The target was a bacterial cupin, or one domain of it: MIHRAKDLKCEIREKMRGGNGKVKIEHFWEAGKDLKAKTRLCAKLTLEPGDSIGFHTHDNEEEVYIITRGEAEAEDNGKTEKLFPGDTILTGGGAGHSIKSVGKEPLEVIAVIHCYQ

The starting binder was an antibody Fv: VH: EVQLVQSGAEVKKPGSSVKVSCKASGYDFNYERNSWVRQAPGQGLEWMGEIRPEYGRTYYAQKFQGRVTITADESTSTAYMELSSLRSEDTAVYYCARGEYGDSYLAYWGQGTLVTVSS VL: NFMLTQPHSVSESPGKTVTISCTRSSGDIGRTPVQWYQQRPGSAPTTVIYRGNKRPSGVPDRFSGSIDSSSNSASLTISGLKTEDEADYYCQSKDGILGIRVFGGGTKLTVL

Structure prediction before any mutation:
């Protein structure tokens, strides 16, 4: 199956996980509808400068963030680091993370969540 | 201000079931977790299970698997915990507790519901 | 599963400092958030520390938390002890694979 970028399902979440501002979520494929594997998220996230996703944990699952544009400040396991395009984060097994757009350009992140069961 | 108000105390016989309600007021946010924690007389806190906002998924402590059912009604902002096949050792105060902003900690606690199981 | 071990009781004089330990039997305590709850007699628990070292709004800064990965433990430290600090204290961690919460056995703090 081929999905064109202009046809992706888009949603906007405000104050996601207690964060600041908005997160635009463009689903490459919808979980439970298109995706048959134990993947519950496969999407591009866009955060305007200053916007964030608040700290949250991933239980019985793990999430990969792939930075594709912009600059991020991310917390993972209590440690805060700056991230740039090409950098990745893996968080799961009860660990938590947060991410903030800190550059002049919007932050774009590919996010994939795999459930353990 | 989130406030959790639980249903009143109950006296139950062994082998029966109890269903405790927990109504949230003030603030309603879709990413909150609703947990249930009990405390037997003179004992510590024991986590029973929780319902999470991710598609209404439930997680239960192994000890209660098969006896506990946790549900939520978003239209009334009320969560429920039902414990079946009651035994005398199930005599405890039952607390509901909720997280804030999908947090991993229990920010708000109800007043507790005493459930007494006696012959 | 894992256990969280706390001392059964601790005591100290007003104005002094006490530290309550919480040791995790297996798995890295630093990989999941650790909470501390205070429970006064006849009352529901309240949170005094979350995510290892953070305080909710309204909790005095004399309450502090830390994680020691080498001993696989968390600690709650209360400085400038007041008689109102006399309570039971519970640590809480998580089995992130199963998605379950685990409480420690609790510590009774007496302020003499």
């Amino acid at each position: 199956m081929i999905h064109r970028a202009k046809d992706l399902k888009c949603e906007i979440r405000e104050k996601m996980r207690g964060g600041n501002g908005k997160v635009k979520i463009e689903h490459f494929w919808e979980a439970g509808k298109d995706l048959k594997a134990k993947t519950r998220l496969c999407a591009k996230l866009t955060l305007e400068p200053g916007d964030s996703i608040g700290f949250h944990t991933h239980d019985n699952e793990e999430e990969v963030y792939i930075i594709t544009r912009g600059e991020a400040e991310a917390e993972d396991n209590g440690k805060t680091e700056k991230l740039f395009p090409g950098d990745t984060i893996l968080t799961g097994g009860g660990a938590g993370h947060s991410i903030k757009s800190v550059g002049k350009e919007p932050l774009e992140v590919i996010a994939v969540i795999h459930c353990y069961q | 201000e989130v406030q959790l108000v639980q249903s009143g105390a109950e006296v139950k016989k062994p082998g029966s079931s109890v269903k405790v309600s927990c109504k949230a007021s003030g603030y309603d946010f879709n990413y909150e977790r609703n947990s249930w924690v009990r405390q037997a007389p003179g004992q510590g806190l024991e986590w029973m299970g929780e319902i999470r906002p991710e598609y209404g998924r439930t997680y239960y402590a192994q000890k209660f698997q098969g006896r506990v059912t946790i549900t939520a009604d978003e239209s009334t902002s009320t969560a429920y915990m039902e414990l079946s096949s009651l035994r005398s050792e199930d005599t405890a105060v039952y607390y509901c507790a909720r997280g804030e902003y999908g947090d991993s900690y229990l920010a708000y606690w109800g007043q507790g519901t005493l459930v007494t199981v006696s012959s | 599963n894992f256990m969280l071990t706390q001392p059964h009781s601790v005591s100290e004089s007003p104005g002094k400092t006490v530290t309550i330990s919480c040791t995790r039997s297996s798995g890295d305590i630093g990989r999941t958030p650790v909470q501390w709850y205070q429970q006064r007699p006849g009352s529901a628990p309240t949170t005094v520390i979350y995510r290892g070292n953070k305080r909710p709004s309204g909790v005095p800064d004399r309450f502090s938390g830390s994680i020691d990965s080498s001993s696989n433990s968390a600690s709650l430290t209360i400085s400038g002890l007041k008689t109102e600090d006399e309570a039971d204290y519970y640590c809480q961690s998580k089995d992130g694979i199963l998605g379950i919460r685990v409480f420690g056995g609790g510590t009774k703090l007496t302020v003499l």

The site spanned strands and loops of the target. Acidic Asp59 and Glu75 and basic Arg17 and Arg40 offered charged partners, Thr57 and Asn60 offered hydrogen bonds, and Phe55, Tyr116, Gly18 and Gly94 offered surfaces for packing. Binder residues are marked HC (heavy chain) or LC (light chain) and numbered sequentially along each chain; unmarked residues belong to the target. All structures and outcomes here were predicted computationally, and none was tested experimentally.

The starting design served as the first baseline. Mutating LC glycine 96 to tyrosine and LC isoleucine 97 to tyrosine was computed to be strongly unfavorable. In CDR-L3, LC Gly96 had shared a backbone hydrogen bond with Asn60, while LC Ile97 had rested against Tyr116. The candidate could not be placed reliably on the target. The rings may have crowded this close approach, but neither could be blamed alone.

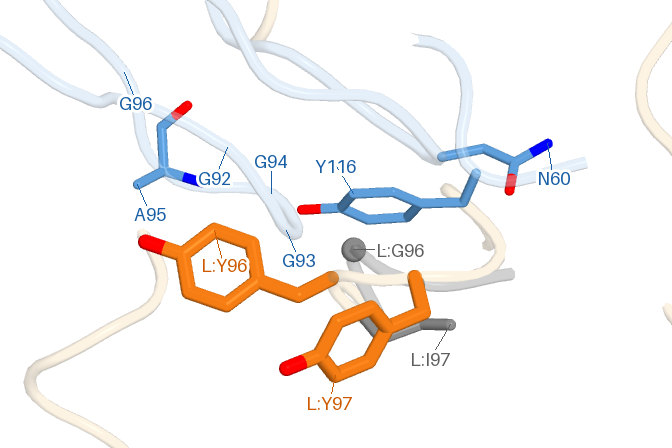
LC glycine 96 to tyrosine and LC isoleucine 97 to tyrosine are overlaid on the earlier pose near Asn60 and Tyr116, with old side chains gray, new ones orange and target residues blue. Each close-up shows one of several predicted models, with close polar atoms joined by dashes; the text counts only contacts that most of the models share.

HC glutamate 54 to arginine was computed to be unfavorable. This CDR-H2 glutamate had formed a salt bridge with Arg17, whereas the arginine sat near the like charge of Arg13. HC Arg52 also lost its packing against Asp59 and came close to Arg40. Adding positive charge beside a basic patch probably replaced attraction with repulsion.

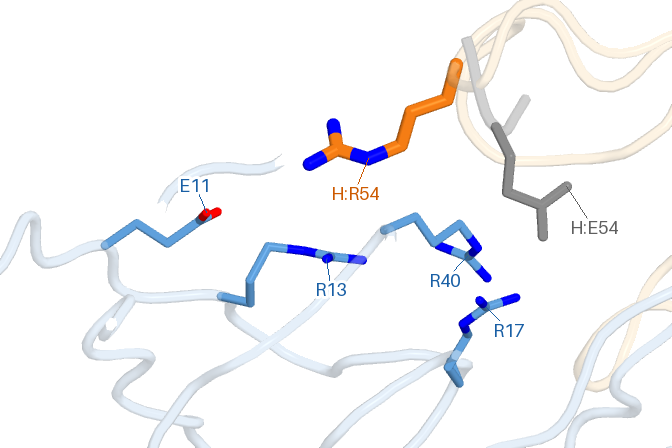
HC glutamate 54 to arginine is shown with Arg13, Arg17 and Arg40.

The next candidate combined LC threonine 32 to serine with LC arginine 51 to isoleucine, and its computed effect was highly unfavorable. LC Thr32 in CDR-L1 had lain against Gly94, and LC Arg51 in CDR-L2 had both leaned on Phe55 and paired with Glu75. No dependable pose emerged. Serine lacks threonine's methyl group and isoleucine cannot form a salt bridge, so either loss could have mattered.

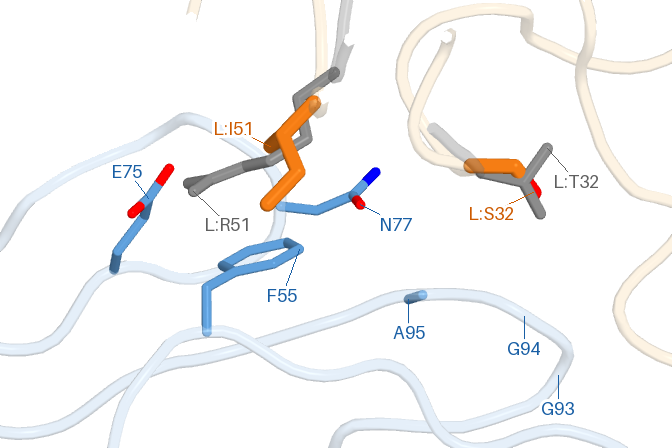
LC threonine 32 to serine and LC arginine 51 to isoleucine appear with Phe55, Glu75 and Gly94.

Changing LC threonine 32 to leucine and LC isoleucine 97 to histidine was computed to be very unfavorable. The binder's placement became uncertain, leaving no new contacts to interpret. Leucine may have been too large for the space beside Gly94, or the more polar histidine a poorer partner for Tyr116.

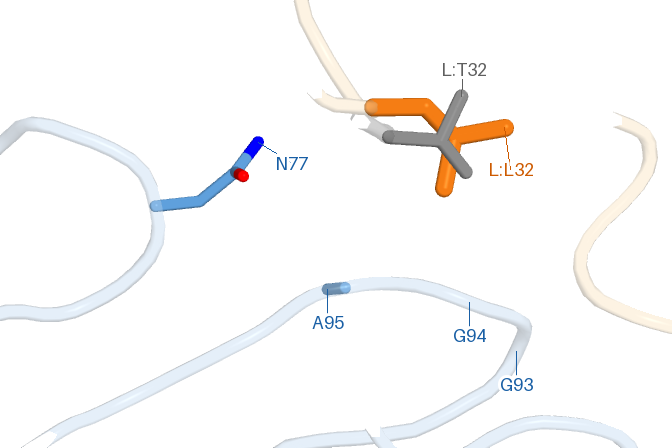
LC threonine 32 to leucine is drawn beside Asn77, Gly93 and Gly94.

HC arginine 33 to tyrosine, together with HC arginine 57 to tyrosine, was computed to be unfavorable. HC Arg33 in CDR-H1 had formed a salt bridge with Asp59, and its replacement found no lasting partner. HC Tyr57 removed a positive charge near Arg40 but only grazed that residue and Cys115. HC Arg52 stopped packing against Asp59, and LC Lys94 lost its hydrogen bond to Thr57. These losses apparently outweighed any relief from repulsion.

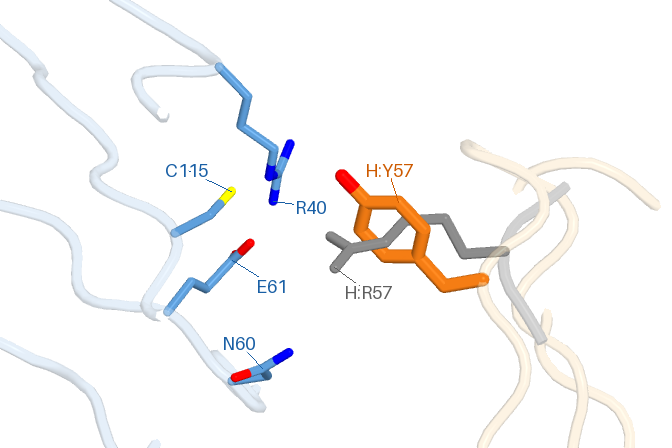
HC arginine 57 to tyrosine is shown among Arg40, Asn60, Glu61 and Cys115.

HC arginine 57 to lysine, together with LC lysine 94 to valine, was computed to be favorable, and both entered the baseline. HC Lys57 avoided the close approach to Arg40 and brushed Asn60, against which HC Tyr59 now packed. LC Val94 gave up the hydrogen bond to Thr57 and the salt bridge to Asp59, retaining only a light touch on the latter. With so much polar contact lost, the contacts did not readily explain the gain.

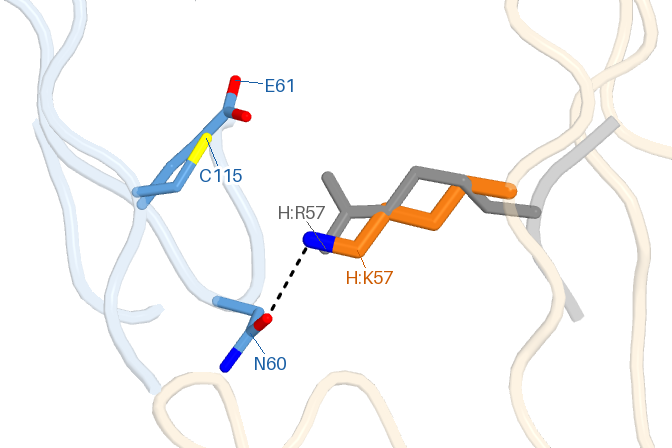
HC arginine 57 to lysine appears with Asn60, Glu61 and Cys115.

A candidate carrying HC glutamate 100 to tryptophan and HC tyrosine 101 to glycine was computed to be roughly neutral and was not kept. In CDR-H3, neither residue at HC position 100 engaged the target consistently. HC Tyr101 had covered Arg17 and Gly18, while glycine scarcely reached Arg17. The ring seemed dispensable, unless the tryptophan compensated indirectly.

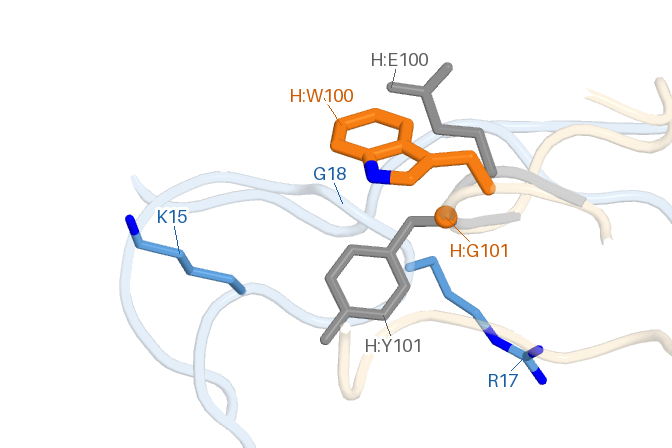
HC glutamate 100 to tryptophan and HC tyrosine 101 to glycine are shown near Lys15, Arg17 and Gly18.

For HC tyrosine 101 to lysine with HC glycine 102 to isoleucine, the computed result was unfavorable. The lysine made no sustained contact. HC Ile102 packed against Arg17, but the glycine's backbone hydrogen bond with Thr57 disappeared, as did the salt bridge that HC Glu54 made with Arg13 in this baseline. A branched side chain may have reshaped the loop, and lysine may have been unwelcome near Arg17.

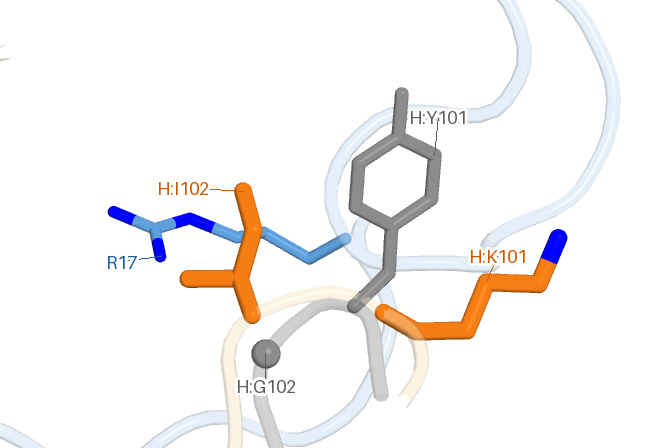
HC tyrosine 101 to lysine and HC glycine 102 to isoleucine appear beside Arg17, with the old binder laid onto the new pose.

Pairing HC arginine 33 to tyrosine with HC glutamate 54 to aspartate was computed to be unfavorable. HC Asp54 kept the salt bridge to Arg13 and also reached Arg17. HC Tyr33, however, only skimmed Thr57 and Asp59, where arginine had supplied a hydrogen bond and a salt bridge, respectively. Both candidates with this tyrosine fared worse, which suggested a need for the arginine, although neither isolated it.

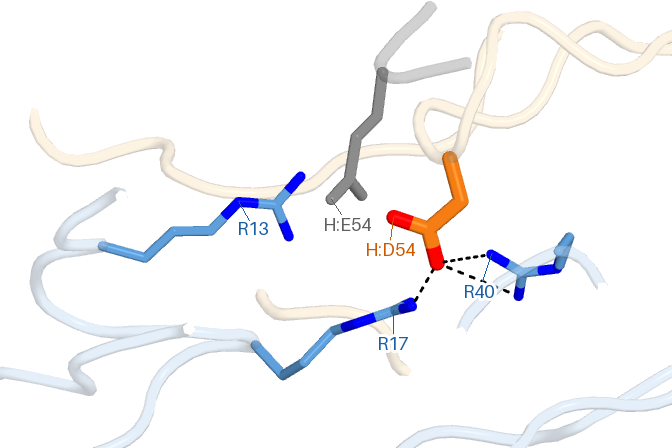
HC glutamate 54 to aspartate is shown with Arg13, Arg17 and Arg40, with the old binder laid onto the new pose.

HC tyrosine 31 to glutamate was computed to make little difference, so the baseline stood. Packing against Arg13 became a salt bridge, and LC Gly30 gained a backbone hydrogen bond to Asn77. Meanwhile HC Glu54 lost its own pairing with Arg13, so one acid may simply have taken over from another.

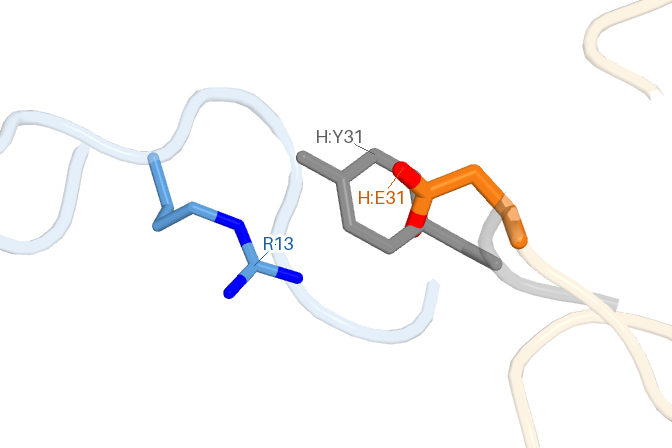
HC tyrosine 31 to glutamate is drawn next to Arg13.

Mutating LC proline 33 to tyrosine and LC glycine 96 to phenylalanine was computed to be strongly unfavorable. The proline had nestled against Phe55 and Thr57, and the glycine had bonded to the backbone of Asn60. No trustworthy pose was obtained. Proline and glycine both shape loops in distinctive ways, and aromatic replacements could have disturbed that geometry as well as adding bulk.

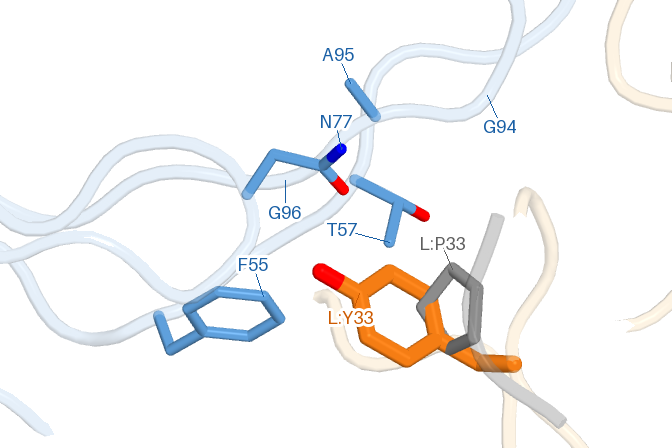
LC proline 33 to tyrosine appears with Phe55, Thr57 and Asn77.

HC lysine 57 to arginine with HC tyrosine 59 to glutamine was computed to be favorable, and this candidate became the baseline. HC Arg57 again lay near Arg40, but now hydrogen-bonded to the backbone and side chain of Asn60, formed a salt bridge with Glu61 and packed against Cys115. HC Gln59 replaced ring packing on Asn60 with a hydrogen bond. The same arginine had lacked these partners at the start, so its value probably depended on its surroundings, perhaps on room left by the slimmer glutamine.

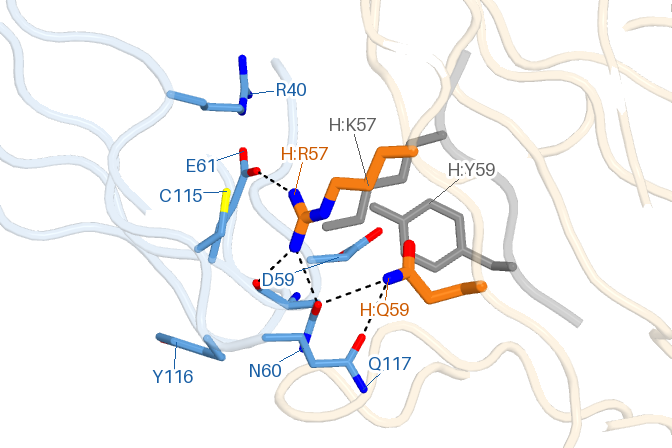
HC lysine 57 to arginine and HC tyrosine 59 to glutamine are shown with Arg40, Asn60, Glu61 and Cys115.

On its own, HC tyrosine 101 to asparagine was computed to be favorable and was carried forward. Asparagine packed against Arg17 and Gly18 as tyrosine had, and HC Arg52 regained its packing on Asp59. The local contacts gave no clear reason for the gain, though a compact polar side chain may have let the loops settle more comfortably.

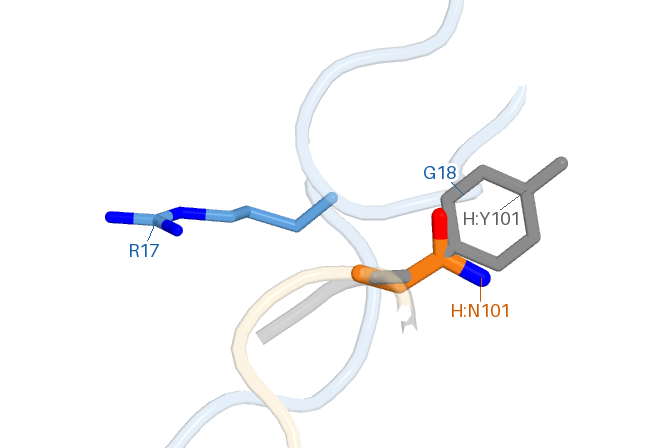
HC tyrosine 101 to asparagine is drawn beside Arg17 and Gly18.

The combination of HC asparagine 101 to glycine and LC isoleucine 100 to valine was computed to be unfavorable. Glycine made only glancing contact with Arg17, Gly18 and Phe55, and LC position 100 had no steady partner before or after. HC Arg52 gained a salt bridge to Glu61, but the lost packing, or an indirect effect of the valine, apparently counted for more.

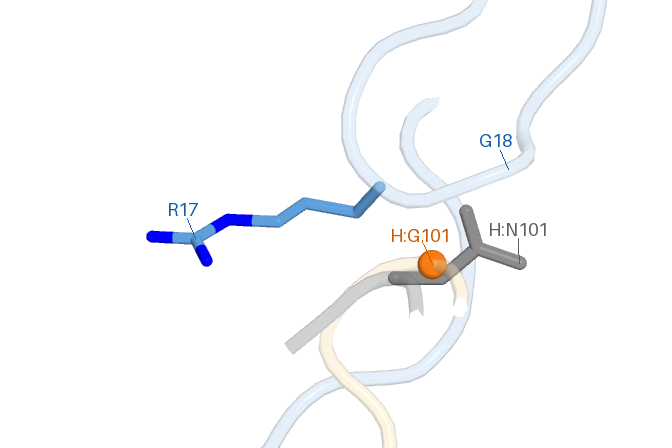
HC asparagine 101 to glycine appears with Arg17 and Gly18.

HC asparagine 101 to tyrosine with LC threonine 32 to asparagine was computed to be highly unfavorable. The tyrosine still lay against Arg17 and Gly18, while LC Asn32 exchanged packing on Gly94 for a hydrogen bond to the Gly93 backbone. Packing of HC Arg52 on Asp59 and of HC Gln59 on Asn60 was lost. Tyrosine alone had differed less from asparagine at HC position 101, so the LC mutation probably added to the cost.

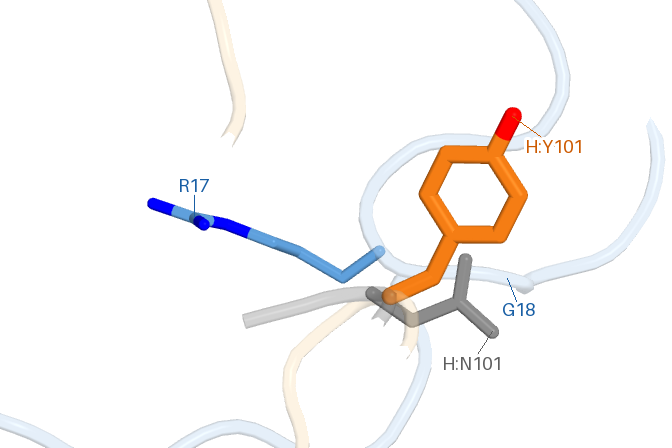
HC asparagine 101 to tyrosine is shown near Arg17 and Gly18.

The best design overall carried HC tyrosine 59 to glutamine, HC tyrosine 101 to asparagine and LC lysine 94 to valine, and was computed to be far more favorable than the start: VH: EVQLVQSGAEVKKPGSSVKVSCKASGYDFNYERNSWVRQAPGQGLEWMGEIRPEYGRTQYAQKFQGRVTITADESTSTAYMELSSLRSEDTAVYYCARGENGDSYLAYWGQGTLVTVSS VL: NFMLTQPHSVSESPGKTVTISCTRSSGDIGRTPVQWYQQRPGSAPTTVIYRGNKRPSGVPDRFSGSIDSSSNSASLTISGLKTEDEADYYCQSVDGILGIRVFGGGTKLTVL

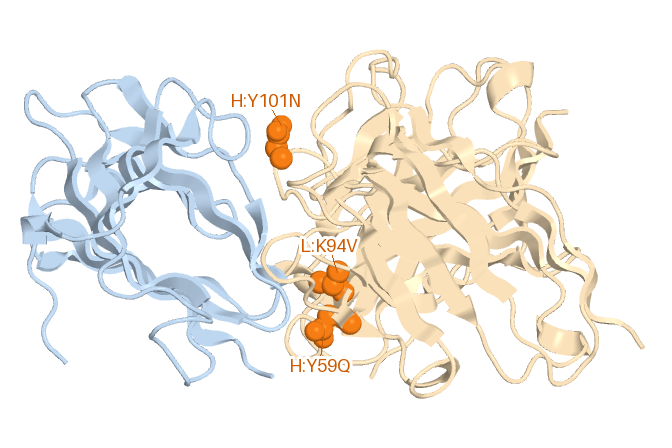
The final complex shows the target in pale blue and the binder in pale orange, with side chains that differ from the start as orange spheres.

Against this target, the predictions favored a polar network around Thr57, Asp59, Asn60 and Glu61, supplied by arginines at HC positions 33, 52 and 57 and glutamine at HC position 59. They preferred an acid at HC position 54, facing the target's arginines (Arg40 in the final model), and a compact asparagine at HC position 101 against Arg17 and Gly18. The favored light chain kept LC Thr32 on Gly94, LC Pro33 on Thr57, LC Arg51 with Phe55 and Glu75, and hydrophobic LC Ile97 on Tyr116, while LC position 94 did not need a charge.

The predictions argued against reversing the charge at HC position 54. With less certainty, because the mutations came in pairs, they also disfavored replacing HC Arg33 or LC Thr32, and adding bulk at LC Gly96 or HC Gly102, where the binder's backbone met the target's directly.